# Substitutions in a minibinder against bacterial pyridoxamine 5'-phosphate oxidase

How does a binder cover a greasy patch while also accommodating the charges around it? This site on bacterial pyridoxamine 5'-phosphate oxidase sets leucine and methionine side chains among acidic residues, arginines and exposed backbone. Burying the hydrocarbon is favorable, but polar groups that lose their water need new partners.

Target sequence: MKLEQYFATTKGTGVMATCDGKGEVNTAIYSRPHVLGKDEVAFIMLDRRSHANLMENQQACYLFLEEGHAYQGLRLYMSFLDENTDQELIRSMSRRPKRPDEGEQEKKFLVRFRVNKVLNLLGGEQKTLE

Starting binder sequence: QVPSAEDENFESMMEFLRSRLRRLKSLLEELKSESSSSGGGSESEGELEEAMEYLRREIEETESQMSRFERIRRRRRRREEEEALRERRRQ

A model of the two together, with the target as the first chain:
């Protein structure tokens, strides 16, 4: 599976699952990641619960549901690598409309992840990364 | 000279964009090659054309982001030069 090709050519809705150091789970909506390599992706994250959880527990799962298909998509099991906090550069990358609850000066992070495992959304078939 | 934190952030994020641009262009070329060698069904051709158009838009957006990065870098360098000049004049 080539993640770059998949996310460049497939539309859908994504949800990132994270948990804190006590195991309390959080989910939030995230657009498709930027693919940096065969097993590496990046997301722009706000200074909210998902990011706070990553600072305590560096594991995440990104569920992606394809548009127009019932139960088709992927789950990416990921671990935090690092982040960039240059606000001016990060904001200049954003082309999405602001969320209704997003402040103009809200801090953003460009967070890099290692993709450890990819499963089909339905049936749980593991995909080999290339 | 030791690079500033701003210079390191810029190079890291620019390399991210360059890497993305390279991969998008490579994928577009792969799809173009598939288009010329395939005599497959009409549904496959329509989907291939949509994917190529999406990639062209993504390439243009990535190039635009890189241009914005360059403008920010030039502004920062000019500001640094002006501050350095003011500091010399005070000493």
């Amino acid at each position: 599976m080539k993640l770059e090709q998949y996310f460049a050519t497939t539309k859908g809705t994504g949800v990132m699952a994270t948990c804190d150091g006590k195991g309390e789970v959080n989910t939030a909506i995230y657009s498709r990641p930027h693919v940096l390599g065969k097993d590496e992706v990046a997301f722009i994250m706000l200074d909210r619960r998902s990011h706070a959880n990553l600072m305590e527990n560096q594991q995440a799962c990104y569920l992606f549901l394809e548009e127009g298909h019932a139960y088709q998509g992927l789950r990416l099991y990921m671990s935090f690598l690092d982040e960039n906090t240059d606000q001016e550069l990060i904001r200049s990358m954003s082309r999405r409309p602001k969320r209704p609850d997003e402040g103009e000066q809200e801090k953003k992070f460009l967070v890099r992840f290692r993709v450890n495992k990819v499963l089909n959304l339905l049936g749980g078939e593991q995909k080999t990364l290339e | 000279q030791v690079p500033s934190a701003e210079d390191e952030n810029f190079e890291s994020m620019m390399e991210f964009l360059r890497s993305r641009l390279r991969r998008l262009k490579s994928l577009l070329e792969e799809l173009k090659s598939e288009s010329s060698s395939s005599g497959g069904g009409s549904e496959s051709e329509g989907e291939l054309e949509e994917a190529m158009e999406y990639l062209r838009r993504e390439i243009e957006e990535t190039e635009s982001q890189m241009s914005r990065f360059e403008r920010i870098r030039r502004r920062r360098r000019r500001r640094e030069e002006e501050e350095a000049l003011r500091e010399r004049r005070r000493q």

The 91-residue binder lays two helices across the site. All structures and binding effects described here are computed predictions, with no measurement behind them. Each trial modifies the current lead, the best design so far, and is judged against it.

## Trial 1: Leu31Lys and Ile72Leu

Leu31, on the binder's first helix, only grazes target Gln5, while Ile72, on the second, rests against target Glu88 and Leu89. Together the substitutions are expected to hurt badly. The variant has no reliable binding arrangement, and either the added charge or the altered branching could be responsible.

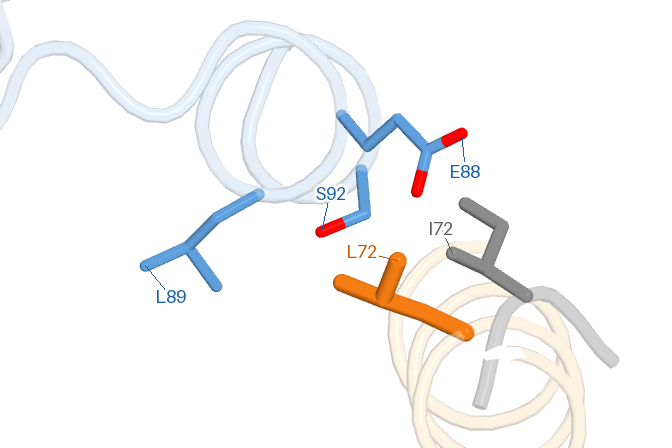
Ile72Leu beside target Glu88, Leu89 and Ser92, with the old side chain gray, the new one orange and target residues blue. Throughout, dashed lines are the polar contacts of just the one model drawn; the text counts only contacts that most of the models share.

## Trial 2: Gln65Met

On the second helix, Gln65 lies against target Met93 and hydrogen-bonds to its backbone. Methionine is expected to make little difference and is not kept. It preserves the Met93 contact without the hydrogen bond, so nonpolar packing may roughly repay the loss. Elsewhere, binder Asn9 gains a hydrogen bond to target Asn84, while binder Glu30 loses its salt bridge to target Lys2.

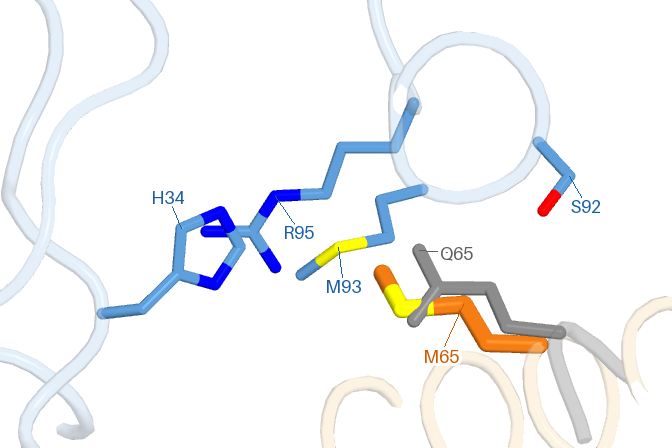
Gln65Met with target His34, Ser92, Met93 and Arg95.

## Trial 3: Asn9Leu and Arg75Asn

Binder loop residue Asn9 touches target Asn84 and Asp86, and Arg75 on the second helix forms a salt bridge with target Glu88. This pair is expected to hurt severely. No convincing complex emerges, perhaps because it removes a charge pair while placing hydrocarbon in polar surroundings.

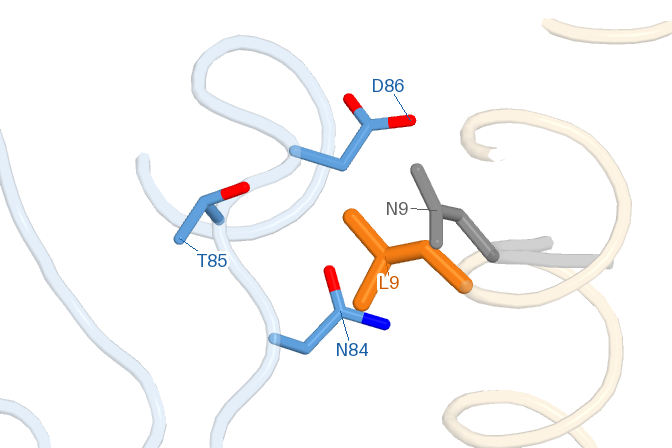
Asn9Leu, overlaid on the earlier pose, near target Asn84, Thr85 and Asp86.

## Trial 4: Met13Pro

Met13 reaches from the first helix to target Asn84, Leu89, Ile90 and Leu110. Proline here is expected to hurt greatly, leaving the binder's placement uncertain. It lacks both methionine's reach and the backbone NH that helices use, so it probably vacates the hydrophobic patch and may distort the helix.

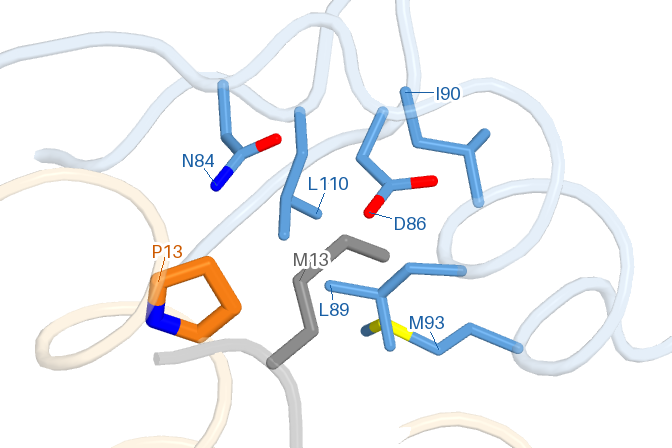
Met13Pro among target Asn84, Asp86, Leu89, Ile90, Met93 and Leu110.

## Trial 5: Phe69Lys

Phe69, on the second helix, covers target Leu89 and Met93. The substitution is expected to hurt a great deal. New contacts cannot be assigned reliably, but burying a charge against two nonpolar side chains is likely to be costly.

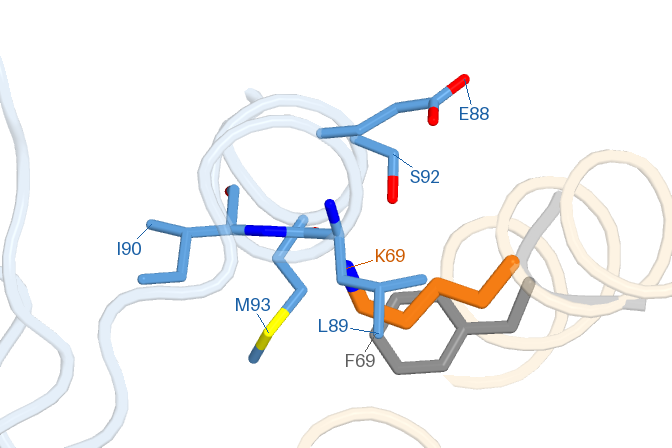
Phe69Lys, overlaid on the earlier pose, with target Glu88, Leu89, Ile90, Ser92 and Met93.

## Trial 6: Gln65Met and Arg76His

Binder Gln65 contacts target Met93, and Arg76, farther along the same helix, forms salt bridges with target Asp86 and Glu88. Changing both is expected to hurt sharply, and no dependable pose results. Since Gln65Met alone is neutral, suspicion falls on histidine, which is shorter than arginine and mostly uncharged at neutral pH.

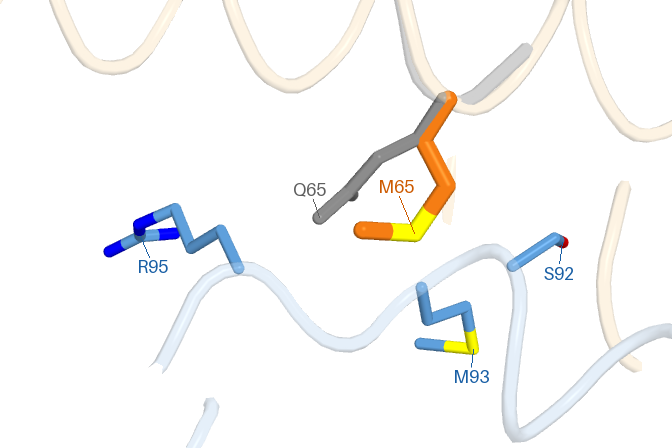
Gln65Met, overlaid on the earlier pose, beside target Ser92, Met93 and Arg95.

## Trial 7: Ala51Ser and Glu58Arg

On the second helix, Ala51 brushes target Thr9 and Glu58 pairs with target Arg95. The combination is expected to hurt heavily. The binder finds no clear placement, plausibly because attraction to Arg95 becomes repulsion, although serine's share is not isolated.

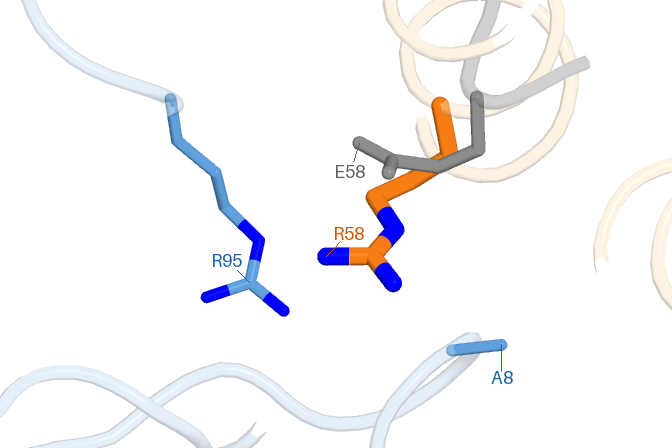
Glu58Arg near target Ala8 and Arg95.

## Trial 8: Phe10Trp and Phe69Trp

Binder loop residue Phe10 touches target Leu89, and binder Phe69 meets both that leucine and target Met93. Two tryptophans are expected to hurt badly, with no trustworthy complex to inspect. The larger rings may crowd their shared patch, though either one could be the cause.

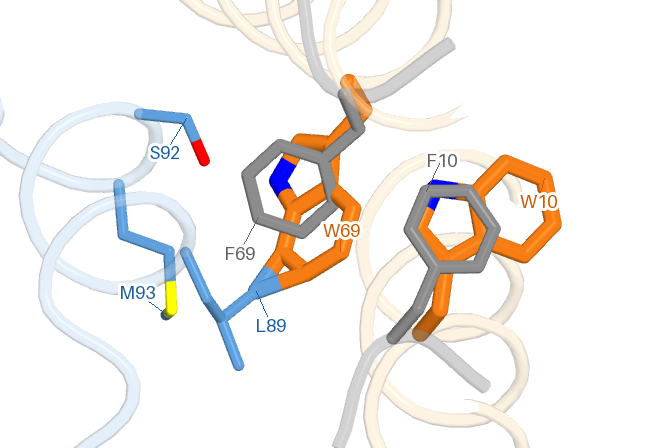
Phe10Trp and Phe69Trp around target Leu89, Ser92 and Met93.

## Trial 9: Ser12Gln and Met13Gln

Ser12 on the first helix skims target Asn84, while its neighbor Met13 sits on the patch around target Leu89 and Leu110. These substitutions are expected to hurt severely, and the binding geometry is unresolved. Glutamine is about as long as methionine but polar, suggesting that position 13 needs hydrophobic character. Ser12Gln may also contribute.

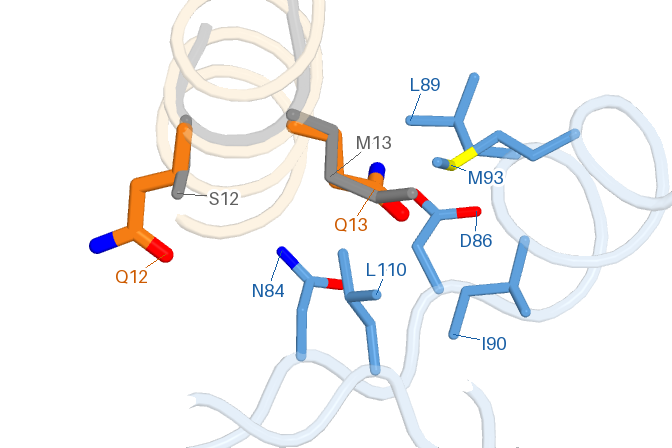
Ser12Gln and Met13Gln, overlaid on the earlier pose, with target Asn84, Asp86, Leu89, Ile90, Met93 and Leu110.

## Trial 10: Tyr54Asn and Gln65Met

Tyr54, on the second helix, leans on target Ala8, and binder Gln65 hydrogen-bonds to the backbone of target Met93. The pair is expected to help greatly, and this variant becomes the current lead.

The binder shifts on the target. Its Asn54 hydrogen-bonds to the backbone of target Thr9 and touches Thr9 and Lys11, while its Met65 lies against target His34 and Met93. Binder Glu58 gains a contact with target Ala8 and a salt bridge to target Arg32, although binder Met13 loses touch with target Asn84 and Leu89.

Because Gln65Met alone changes little, Tyr54Asn is the likelier driver, possibly in cooperation with it. Replacing a bulky ring with a short amide may let the helix settle into a better position.

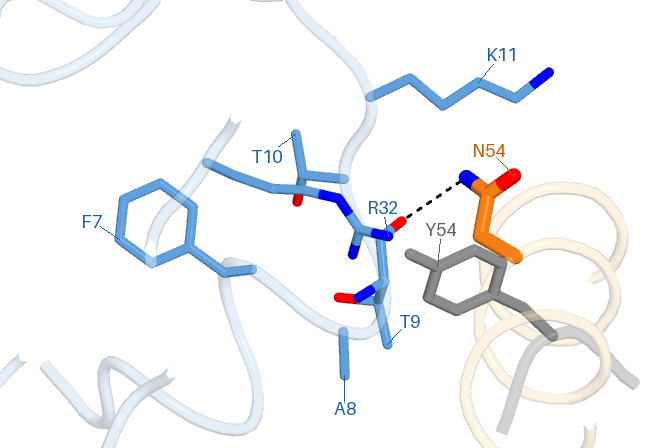
Tyr54Asn with target Phe7, Ala8, Thr9, Thr10, Lys11 and Arg32.

## Trial 11: Glu58Arg

In the current lead, Glu58 touches target Ala8 and bridges target Arg32 and Arg95. Reversing its charge is expected to hurt greatly. No credible pose remains, most likely because the new arginine faces two others. This time the loss belongs to position 58 alone.

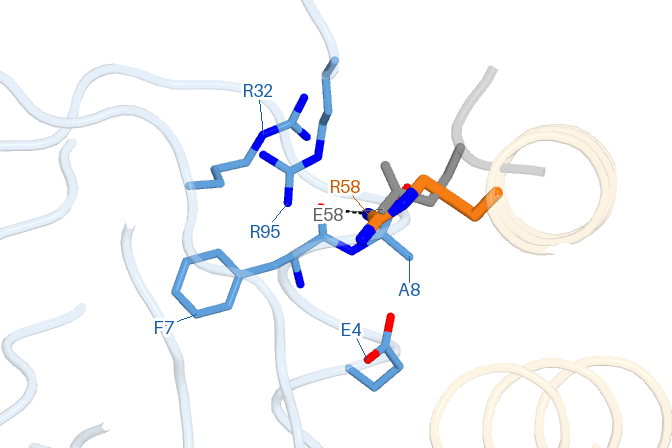
Glu58Arg among target Glu4, Phe7, Ala8, Arg32 and Arg95.

## Trial 12: Met65Ile and Arg68Thr

Along the second helix, Met65 contacts target His34 and Met93, and Arg68 rests on target Ser92 and hydrogen-bonds to its backbone. Replacing both is expected to hurt sharply, leaving the docking uncertain. Both new residues are shorter and branch near the backbone, so they may fall short of their partners or suit the helix less well.

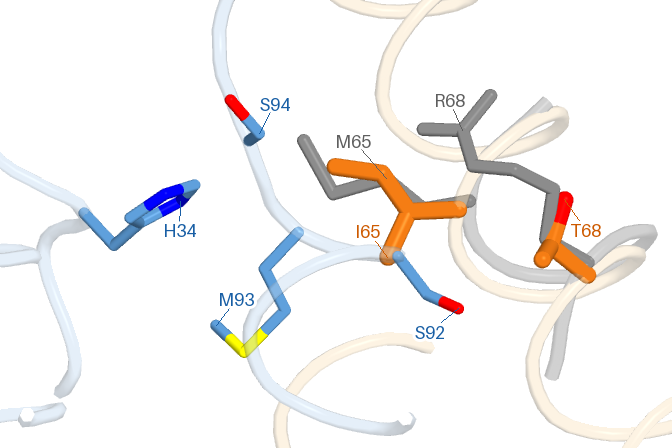
Met65Ile and Arg68Thr, overlaid on the earlier pose, near target His34, Ser92, Met93 and Ser94.

## Trial 13: Phe16Tyr

Phe16, on the first helix, lies against target strand residues Val35 and Leu36. Tyrosine is expected to leave binding about the same and is not adopted. It retains both contacts and adds a hydrogen bond to the Val35 backbone, which may only repay the cost of taking its hydroxyl out of water.

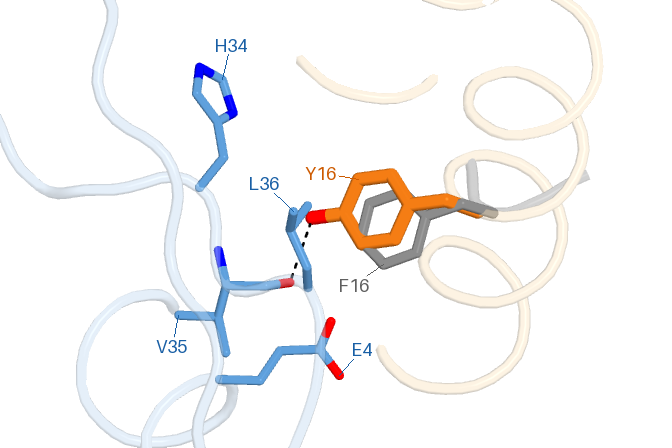
Phe16Tyr beside target Glu4, His34, Val35 and Leu36.

## Trial 14: Arg23Met and Glu58Ser

Arg23 on the first helix forms a salt bridge with target Glu4, as binder Glu58 does with target Arg32 and Arg95. The two substitutions are expected to hurt. Met23 touches target Glu4 and Val35, Ser58 hardly reaches Glu4, and binder Asn54 loses its hold on target Thr9. The missing salt bridges probably outweigh the new packing, though their separate costs are unknown.

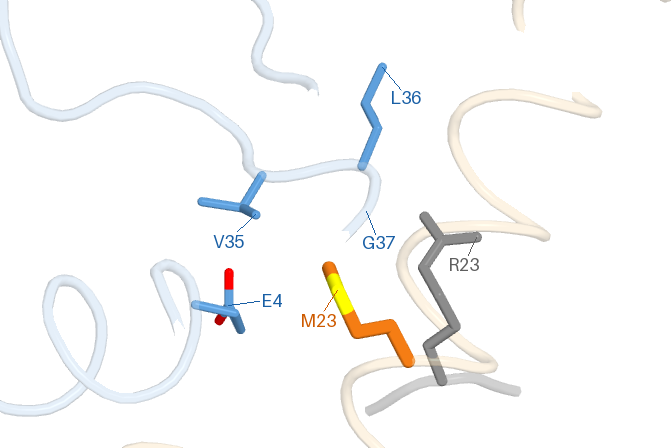
Arg23Met, with the old binder overlaid on the new pose, near target Glu4, Val35, Leu36 and Gly37.

## Trial 15: Met13Trp

Since the shift in trial 10, binder Met13 rests only on target Met93. Tryptophan is expected to help, and it joins the current lead. Its broad ring spans target Leu36, Leu89, Met93 and Leu110. Fuller coverage of this hydrophobic patch is the likely benefit, consistent with the poor results for variants carrying proline or glutamine here.

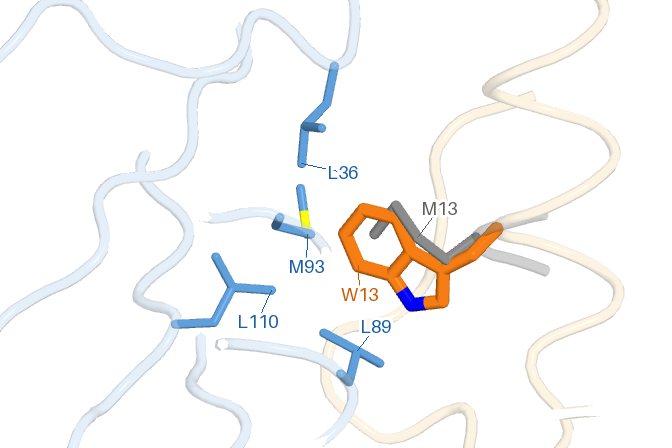
Met13Trp with target Leu36, Leu89, Met93 and Leu110.

## Trial 16: Arg71Gly

Arg71, on the second helix, makes no persistent contact with the target. Glycine is expected to neither help nor hurt, so the current lead stands. It makes no steady contact either, and the helix apparently tolerates its flexibility.

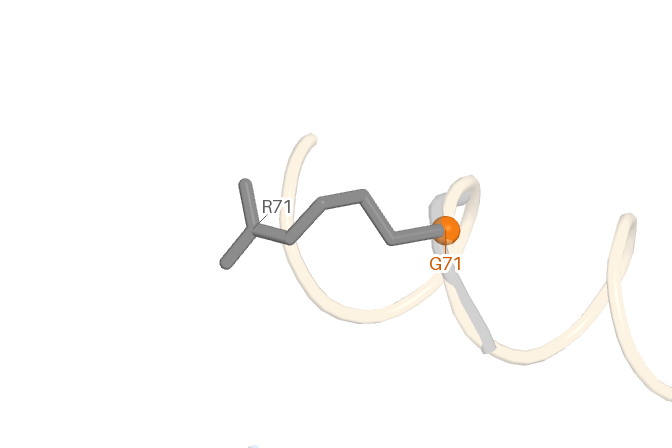
Arg71Gly, with no target residue near enough to draw.

## The resulting design: Met13Trp, Tyr54Asn and Gln65Met

The best design carries these three substitutions and is predicted, with a confidently modelled interface, to bind far better than the starting binder.

Final sequence: QVPSAEDENFESWMEFLRSRLRRLKSLLEELKSESSSSGGGSESEGELEEAMENLRREIEETESMMSRFERIRRRRRRREEEEALRERRRQ

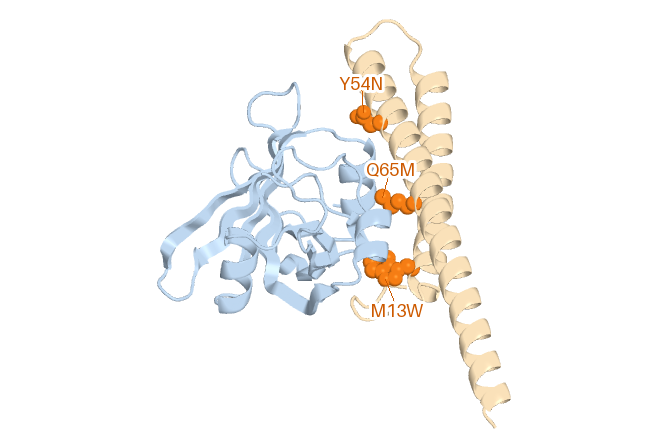
The whole final complex, with the target pale blue, the binder pale orange and the side chains of Met13Trp, Tyr54Asn and Gln65Met as orange spheres.

## What this target wants from a binder

The predictions favor a hydrophobic center over target Leu36, Leu89, Met93 and Leu110. The binder supplies it with tryptophan at 13, phenylalanines at 10 and 69, and phenylalanine or tyrosine at 16. A short hydrogen-bonding asparagine at 54, accompanied by methionine at 65, suits the backbone near target Thr9.

Around that center, they favor complementary polar groups: binder Glu58 between target Arg32 and Arg95, binder Arg23 by target Glu4, binder Arg75 and Arg76 by the target's Asp86 and Glu88, and binder Arg68 reaching the backbone of target Ser92.

The clearest things to avoid are proline at 13, lysine at 69 and arginine at 58. Paired substitutions also caution, less directly, against making position 13 polar, enlarging positions 10 and 69 together, or shortening the interface arginines.